Target, a DUF4258 domain-containing protein from Malacoplasma: MSYYKKITDYKLTHHSNKRIRERMKIEHLEDHKIYELIEDLIKHATLEFVFPNGDRKMTNHQHHIQFVITKDNVIKTVINLKGKN

Starting nanobody, numbered sequentially along the chain: QVQLVESGGGLVQAGGSLRLSCAASRSISSFLSMGWYRQAPGKQRELVADIFSSGNTYYADSVKGRFTIARDNAKNTAYLQMNSLKPEDTAVYYCNALGDDDDFEDLWGQGTQVTVSS

In silico complex, binder last:
Amino acid sequence: MSYYKKITDYKLTHHSNKRIRERMKIEHLEDHKIYELIEDLIKHATLEFVFPNGDRKMTNHQHHIQFVITKDNVIKTVINLKGKN
Amino acid sequence: QVQLVESGGGLVQAGGSLRLSCAASRSISSFLSMGWYRQAPGKQRELVADIFSSGNTYYADSVKGRFTIARDNAKNTAYLQMNSLKPEDTAVYYCNALGDDDDFEDLWGQGTQVTVSS
């Protein structure tokens, strides 16, 4: 017997979901693809900094994308380093 | 350029089964996802199933329990096993893949017709 397991360690707010789509130019992707993409990007990212409030900044150097993520794995914002926001 | 080639479509009686294949021209281990969408005449293209490099799968509610998606990295191929087919499953089925390149662009196959007769 196989169990299907949808694992997404991260949550998006309505605001950050919209911002991610715009800044990464992925407006055509459905939410389930976006969650899997983000999980993969963060999995291969490096920790840059932990803010005093516990939020962390992570950088995926291959794709030139930064995330600011809360202790509870809520993605607050994304920054596309290839161009200005 | 990566190519996706679908096969396995055709005409089948309601209640029957088909297995769709999608062969990629390069290693599918570099794809974040492979999956299937379908489009009936006059309707929008809709997700059927996705399988991700994580092993996670995603199905449309209308096909859960009847369709199973799998990938075979050794053959660079994804499969959609379609059981208990219904006339409403009639559509052109498109293979889709999402690479890990900088553009995050979807790759699409040409489509294969599935027709389910009552």
């Amino acid at each position: 017997m196989s169990y299907y397991k949808k694992i997404t360690d991260y949550k998006l707010t309505h605001h950050s979901n919209k911002r991610i789509r715009e800044r990464m130019k992925i407006e055509h992707l459905e939410d389930h693809k976006i969650y899997e993409l983000i999980e993969d990007l963060i999995k291969h990212a490096t920790l840059e900094f932990v803010f005093p409030n516990g939020d962390r900044k992570m950088t995926n150097h291959q794709h030139h994308i930064q995330f600011v993520i809360t202790k509870d794995n809520v993605i607050k914002t994304v920054i596309n380093l290839k161009g200005k926001n | 350029q990566v190519q996706l080639v679908e096969s396995g479509g055709g005409l089948v009686q309601a209640g029957g089964s088909l297995r769709l294949s999608c062969a990629a021209s390069r290693s599918i281990s570099s794809f974040l996802s492979m999956g299937w969408y379908r489009q009936a005449p006059g309707k929008q293209r809709e997700l059927v199933a996705d399988i991700f490099s994580s092993g996670n799968t995603y199905y449309a509610d209308s096909v859960k329990g009847r369709f199973t998606i799998a990938r075979d990295n050794a053959k660079n191929t994804a499969y959609l096993q379609m059981n208990s087919l219904k006339p409403e499953d009639t559509a052109v089925y498109y293979c889709n893949a999402l690479g890990d390149d900088d553009d995050f662009e979807d790759l699409w196959g040409q489509g294969t017709q599935v027709t389910v007769s009552s």

Every structure and effect on binding described here came from computation, not experiment.

Once the binder carried Phe52 to Lys and Thr57 to Met, predicted affinity was lower. In CDR2, Phe52 had rested against the target's His32, Lys33 and Glu36, while Thr57 had no steady contact. The mutant could not be placed reliably, but trading a ring for a positive charge beside target Lys33 plausibly hurt. The starting design remained the running best.

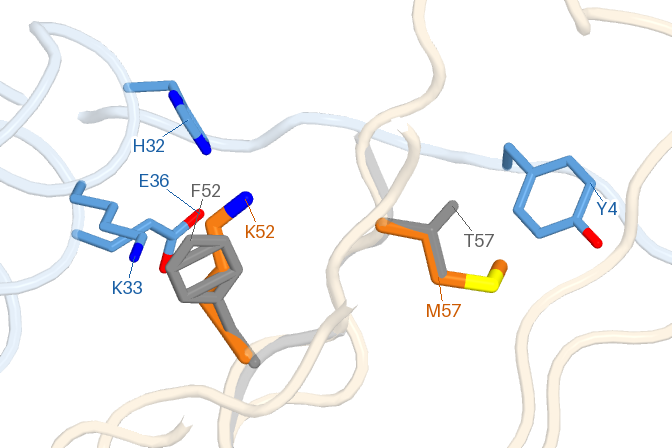
Phe52 to Lys and Thr57 to Met on the earlier pose, with old side chains gray, new ones orange, and target His32, Lys33 and Glu36 blue. Throughout, dashed lines are the polar contacts of just the one model drawn; the text goes by what most predictions agree on, which may be fewer bonds.

With Leu32 to Phe, Ser53 to Arg and Asp101 to Ser, predicted binding went up. Arg53 gave a previously idle CDR2 position a salt bridge to target Asp40. In CDR1, Phe32 kept leucine's packing with target Leu37 and Asp40 but not Glu36, while CDR3 position 101 still only grazed target His63. Binder Asp50 also took over the salt bridge to target Lys33 from binder Asp106. All three edits were carried forward.

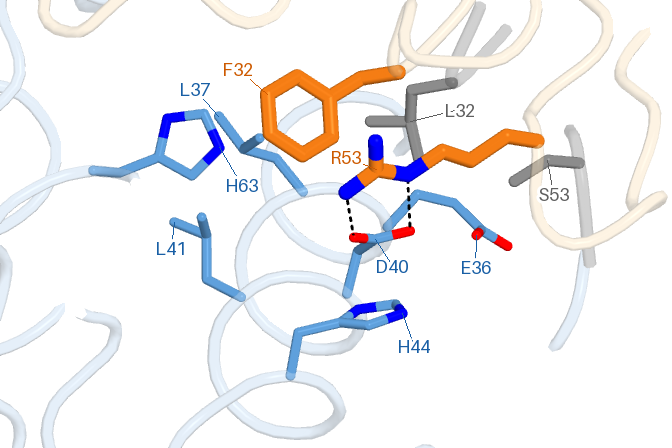
Leu32 to Phe and Ser53 to Arg, near target Leu37 and Asp40.

As long as Tyr58 to Glu and Leu98 to Gly were included, the binder was predicted to fall far short of the running best. Tyr58 in CDR2 had covered target His32, and Leu98 in CDR3 had met target Leu29. No dependable pose emerged, and the loss of both packing surfaces was a likely cause.

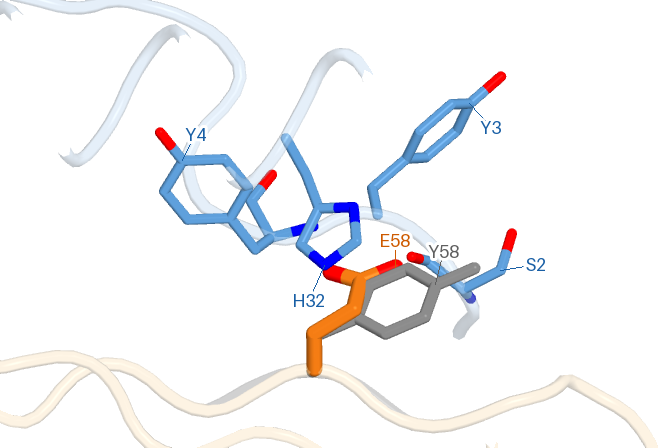
Tyr58 to Glu on the earlier pose, near target Tyr4 and His32.

When Ser33 to Arg, Ser54 to Gly and Phe104 to Lys were made, modeled recognition of the target deteriorated sharply, leaving no trustworthy pose. Phe104 in CDR3 had filled a largely hydrophobic patch of target Met24, Ile26, Leu37, Leu41, His63 and Ile65, probably a poor home for a charge. Blame could be shared, since Ser54 had hydrogen-bonded to target Glu36 and Ser33 had lain near the positive target Lys33.

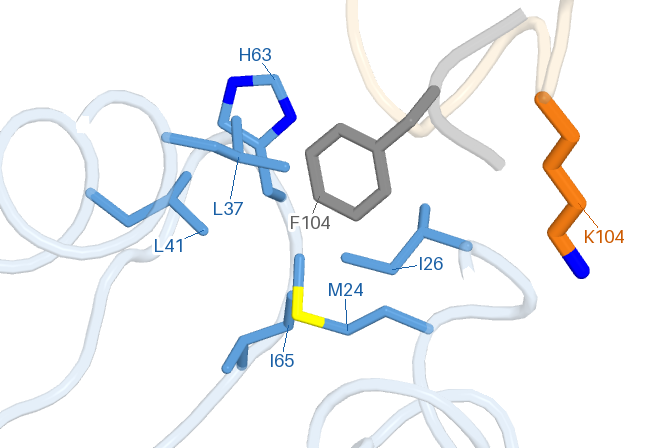
Phe104 to Lys on the earlier pose, among target Ile26, Leu37 and Ile65.

I judged Arg53 to Asn a predicted loser for binding. The shorter, neutral side chain only brushed target Asp40, and the salt bridge disappeared. Target Lys33 also switched back from binder Asp50 to Asp106. This mutant isolated the value of Arg53, which most likely came from its reach and charge.

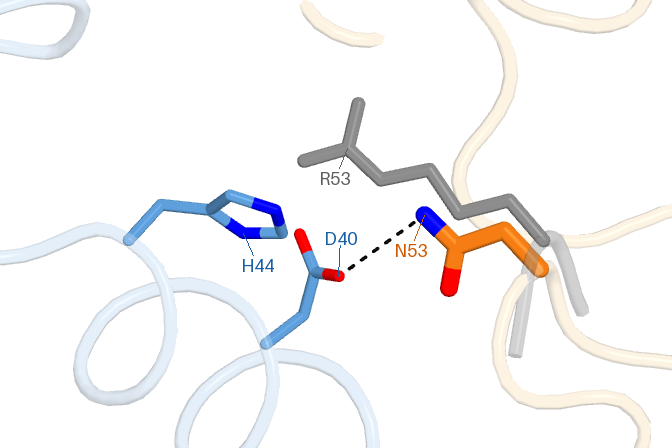
Arg53 to Asn, beside target Asp40 and His44.

Modeling suggested that, upon Phe32 to Asn, Tyr58 to Arg and Asp106 to Ser, the binder lost much of its affinity. Phe32 had leaned on target Leu37 and Asp40, Tyr58 had covered target His32, and Asp106 in CDR3 had hydrogen-bonded to target His28. Losing two rings may have mattered, but the mutant's placement was too uncertain to tell.

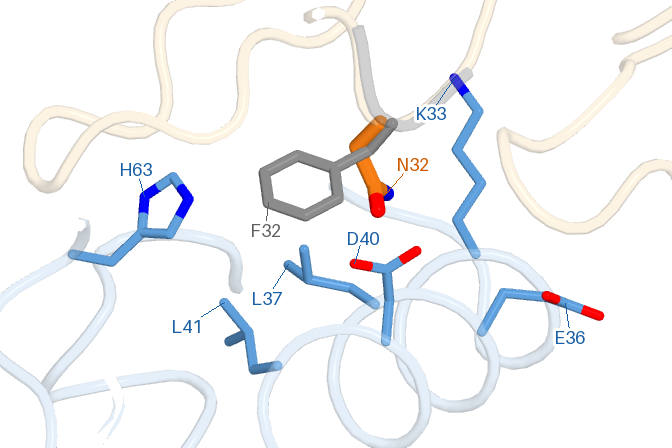
Phe32 to Asn on the earlier pose, near target Leu37 and Asp40.

Once Asn56 to Lys and Phe104 to Met were in the sequence, computed affinity was lower. In CDR2, Lys56 replaced a hydrogen bond and packing with a salt bridge to the same partner, target Glu36. Met104 reached only Met24 and Leu37 of the target's hydrophobic patch. The thinner coverage probably outweighed anything the new charge pair offered.

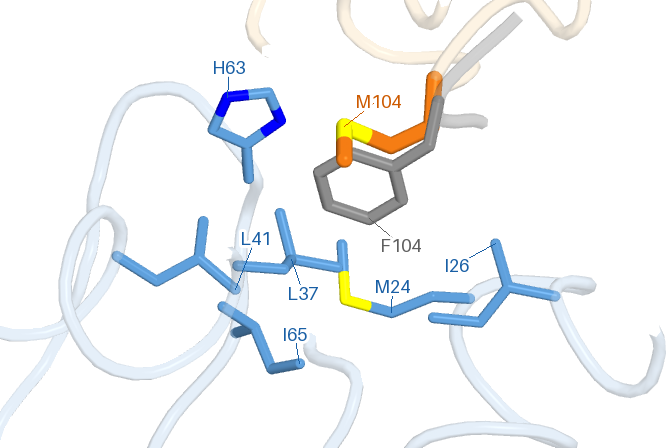
Phe104 to Met, among target Met24, Leu37 and Ile65.

For Phe32 to Ile with Asp106 to Glu, predicted binding rose. Ile32 kept contact with target Leu37 alone, while Glu106, one carbon longer than aspartate, lay against target Leu29 and took the salt bridge to target Lys33 from binder Asp50. Binder Tyr58 gained packing and a hydrogen bond with target Glu36, and Phe104 gained a backbone hydrogen bond to target His28. The longer acid seemed the likelier contributor, though neither edit was tested alone. This mutant became the running best.

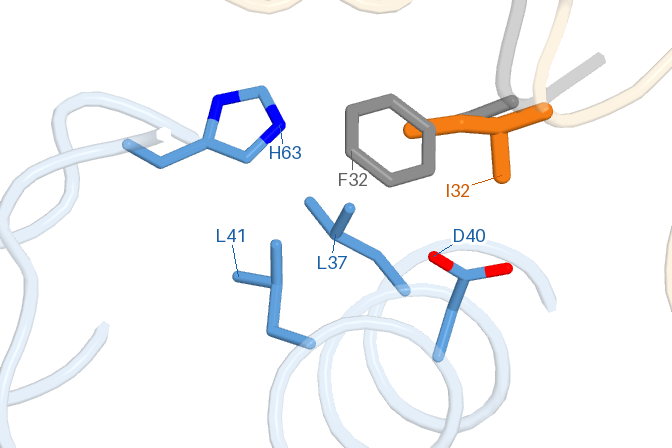
Phe32 to Ile, beside target Leu37 and Asp40.

With Thr57 to Gln included, the binder was expected to track the running best closely. Glutamine only skimmed target Ser2, Tyr3 and Tyr4, apparently too lightly to matter. Binder Ser54 picked up a hydrogen bond to target Glu36 without clear benefit, and the edit was not kept.

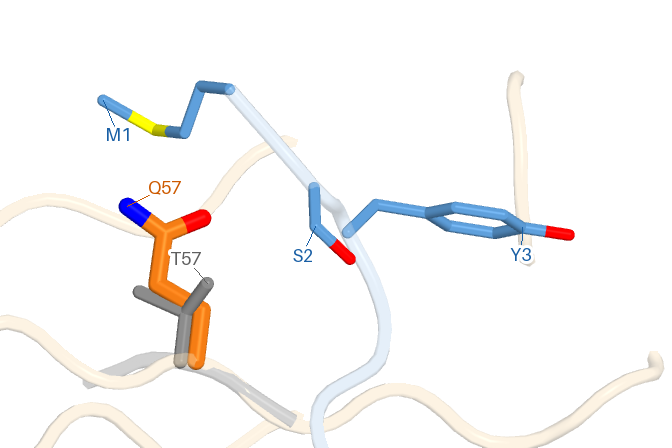
Thr57 to Gln, near target Met1, Ser2 and Tyr3.

When Asp50 to Glu and Thr57 to Pro were made, predicted recognition deteriorated badly. Glu50 in CDR2 kept a hydrogen bond to target His32 and added a salt bridge to target Lys33, while Pro57 made no lasting contact. However, the binder's framework Tyr37 lost its hold on target Glu30, and Phe52 came off target His32. The longer acid may have crowded its neighbors, or proline may have distorted CDR2.

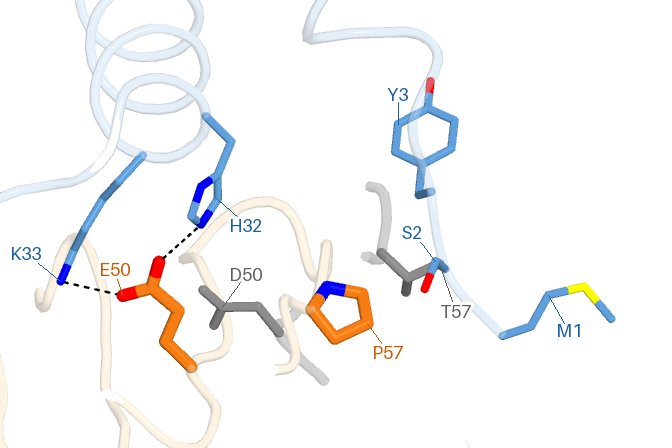
Asp50 to Glu and Thr57 to Pro, with target Tyr3, His32 and Lys33.

I rated Gly99 to Leu a predicted winner for binding. Neither residue at this CDR3 position touched the target steadily, so direct contacts did not explain the gain. Binder Asp102 did acquire a backbone hydrogen bond to target Lys82, perhaps because replacing a flexible glycine favored a suitable loop shape. Leu99 joined the running best.

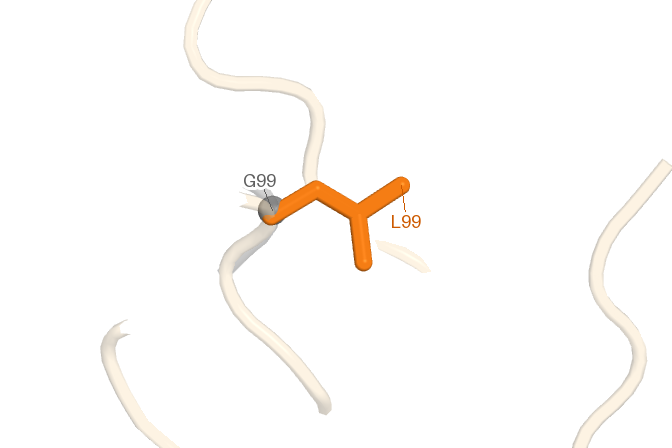
Gly99 to Leu, with no target residue near enough to draw.

Upon Tyr58 to Glu, Leu98 to Gly and Phe104 to Met, modeling suggested a large loss of affinity and gave no reliable pose. By then Tyr58 had engaged target Lys5, His32 and Glu36, Leu98 had spanned target Leu29 and Lys33, and Phe104 still occupied the hydrophobic patch. The mutant presumably thinned all three contacts and put an acid near target Glu36.

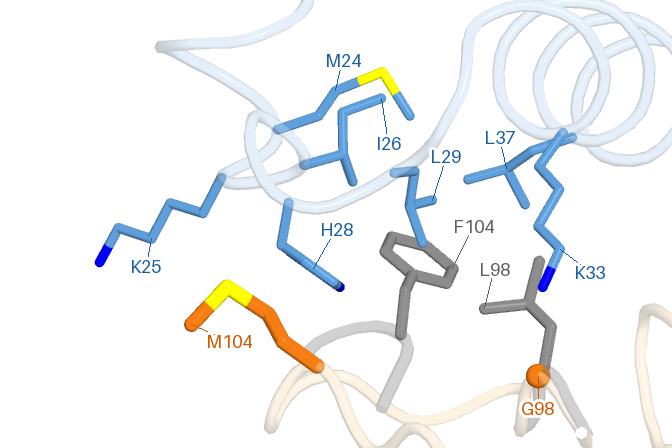
Phe104 to Met and Leu98 to Gly on the earlier pose, with target Ile26, Leu29 and Lys33.

Once Asp50 to Leu and Tyr58 to His were in place, expected affinity was lower. Leu50 lay against target Lys33 but could not hydrogen-bond to target His32 as aspartate had. His58 kept only target His32 among tyrosine's partners, and binder Phe52 again lost that histidine. A new hydrogen bond from binder Tyr37 to target Lys33 apparently did not compensate.

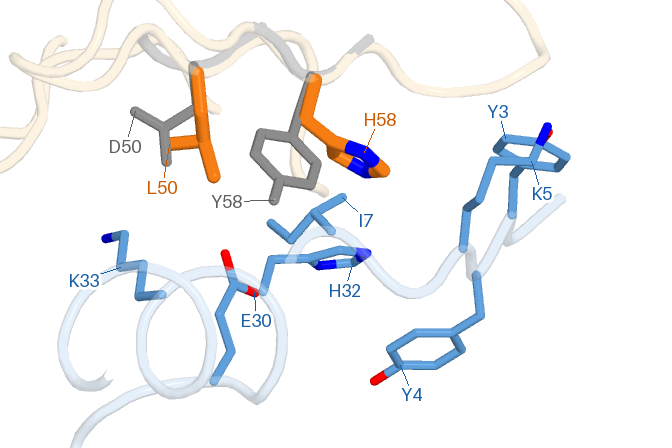
Tyr58 to His and Asp50 to Leu, near target Lys5, His32 and Lys33.

With Ile32 to Gln, Tyr59 to Phe and Phe104 to Tyr, computed binding went down. Gln32 gained a hydrogen bond to target Asp40, and CDR2 position 59 lost only a glancing contact with target Tyr3. Tyr104 reached target Met24 but gave up target Leu41, His63 and Ile65, and the backbone bond to target Lys82 vanished. The added hydroxyl may have fitted the hydrophobic patch poorly.

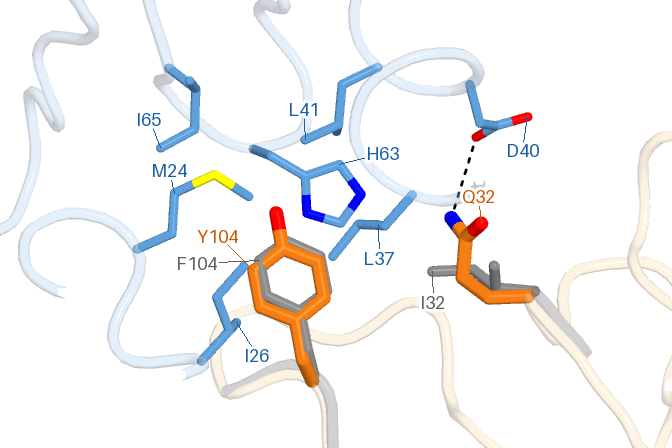
Phe104 to Tyr and Ile32 to Gln, with target Leu37, Asp40 and Leu41.

As long as it carried Asp100 to Glu, Phe104 to Val and Glu106 to Arg, the binder was predicted to trail the running best by a wide margin. Asp100 had hydrogen-bonded to target Gln62 and His63. With no credible pose, I could only infer that valine was too small for the hydrophobic patch and that arginine turned attraction to target Lys33 into repulsion.

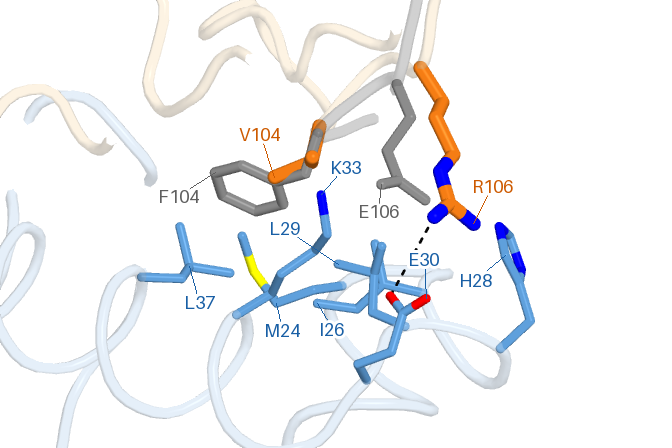
Phe104 to Val and Glu106 to Arg on the earlier pose, near target Ile26, Leu29 and Lys33.

When Asn56 to Met was made, modeled recognition continued essentially unaltered. Methionine stayed against target Glu36 without asparagine's hydrogen bond, and binder Tyr58 added contact with target Lys6. That hydrogen bond therefore looked dispensable, but the running best kept Asn56.

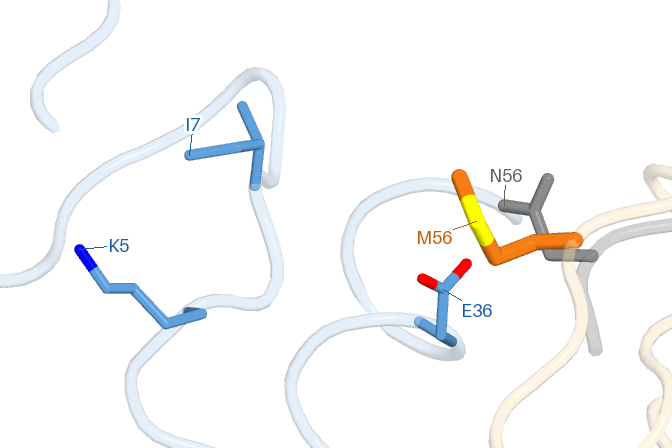
Asn56 to Met, beside target Lys5, Ile7 and Glu36.

I counted the mutant with Phe52 to Leu, Tyr58 to Arg and Asp103 to Ser as a predicted loser for binding. Leu52 met target Glu36 and Glu39 but left target His32 and Lys33. Arg58 lay along target Ile7 and His32 without tyrosine's hydrogen bond, while CDR3 position 103 still only grazed target His28. Despite some new contacts elsewhere, binder Tyr37 lost target Glu30 and Asp50 lost its bond to target His32, suggesting that the two rings had helped seat this face.

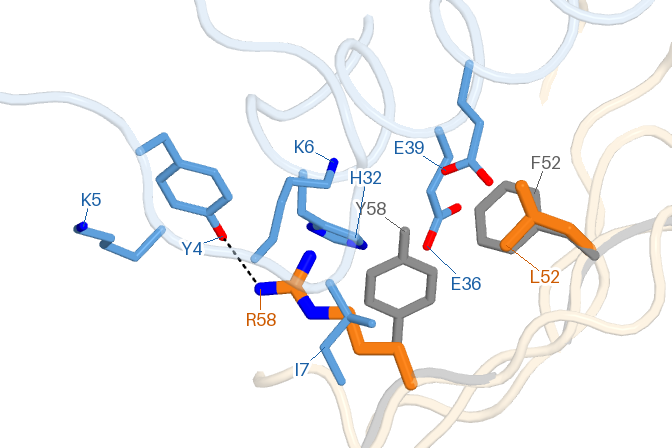
Tyr58 to Arg and Phe52 to Leu, with the old binder laid onto the new pose, near target His32, Glu36 and Glu39.

The best design overall combined Leu32 to Ile, Ser53 to Arg, Gly99 to Leu, Asp101 to Ser and Asp106 to Glu. It was predicted to bind far better than the start, with moderate confidence in its interface.

Final sequence: QVQLVESGGGLVQAGGSLRLSCAASRSISSFISMGWYRQAPGKQRELVADIFRSGNTYYADSVKGRFTIARDNAKNTAYLQMNSLKPEDTAVYYCNALLDSDDFEELWGQGTQVTVSS

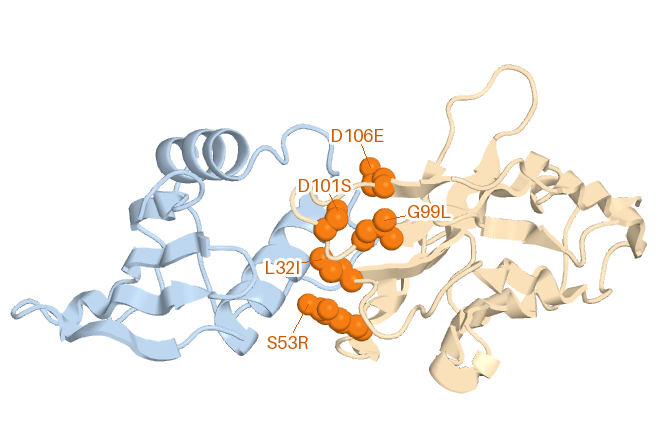
The final complex, with the target pale blue, the binder pale orange and side chains changed from the start as orange spheres.

The predictions favored a binder with Phe104 in the target's hydrophobic patch, Leu98 against target Leu29 and Lys33, and the rings of Phe52 and Tyr58 around target His32 and Glu36. Polar partners surrounded that packing: binder Arg53 for target Asp40, Glu106 and Asn96 for target Lys33, Asp50 for target His32, Tyr37 for target Glu30, and Asp100 for target Gln62 and His63. Single edits supported arginine at binder position 53 and leucine at 99, and showed that Met56 and Gln57 were tolerated. The other preferences rested on combined edits or modeled contacts alone. On that evidence, the changes to avoid were replacing the three rings at 52, 58 and 104, stripping Leu98 to glycine, removing the acid at 106, and adding a polar contact at the expense of packing around target His32 or the hydrophobic patch.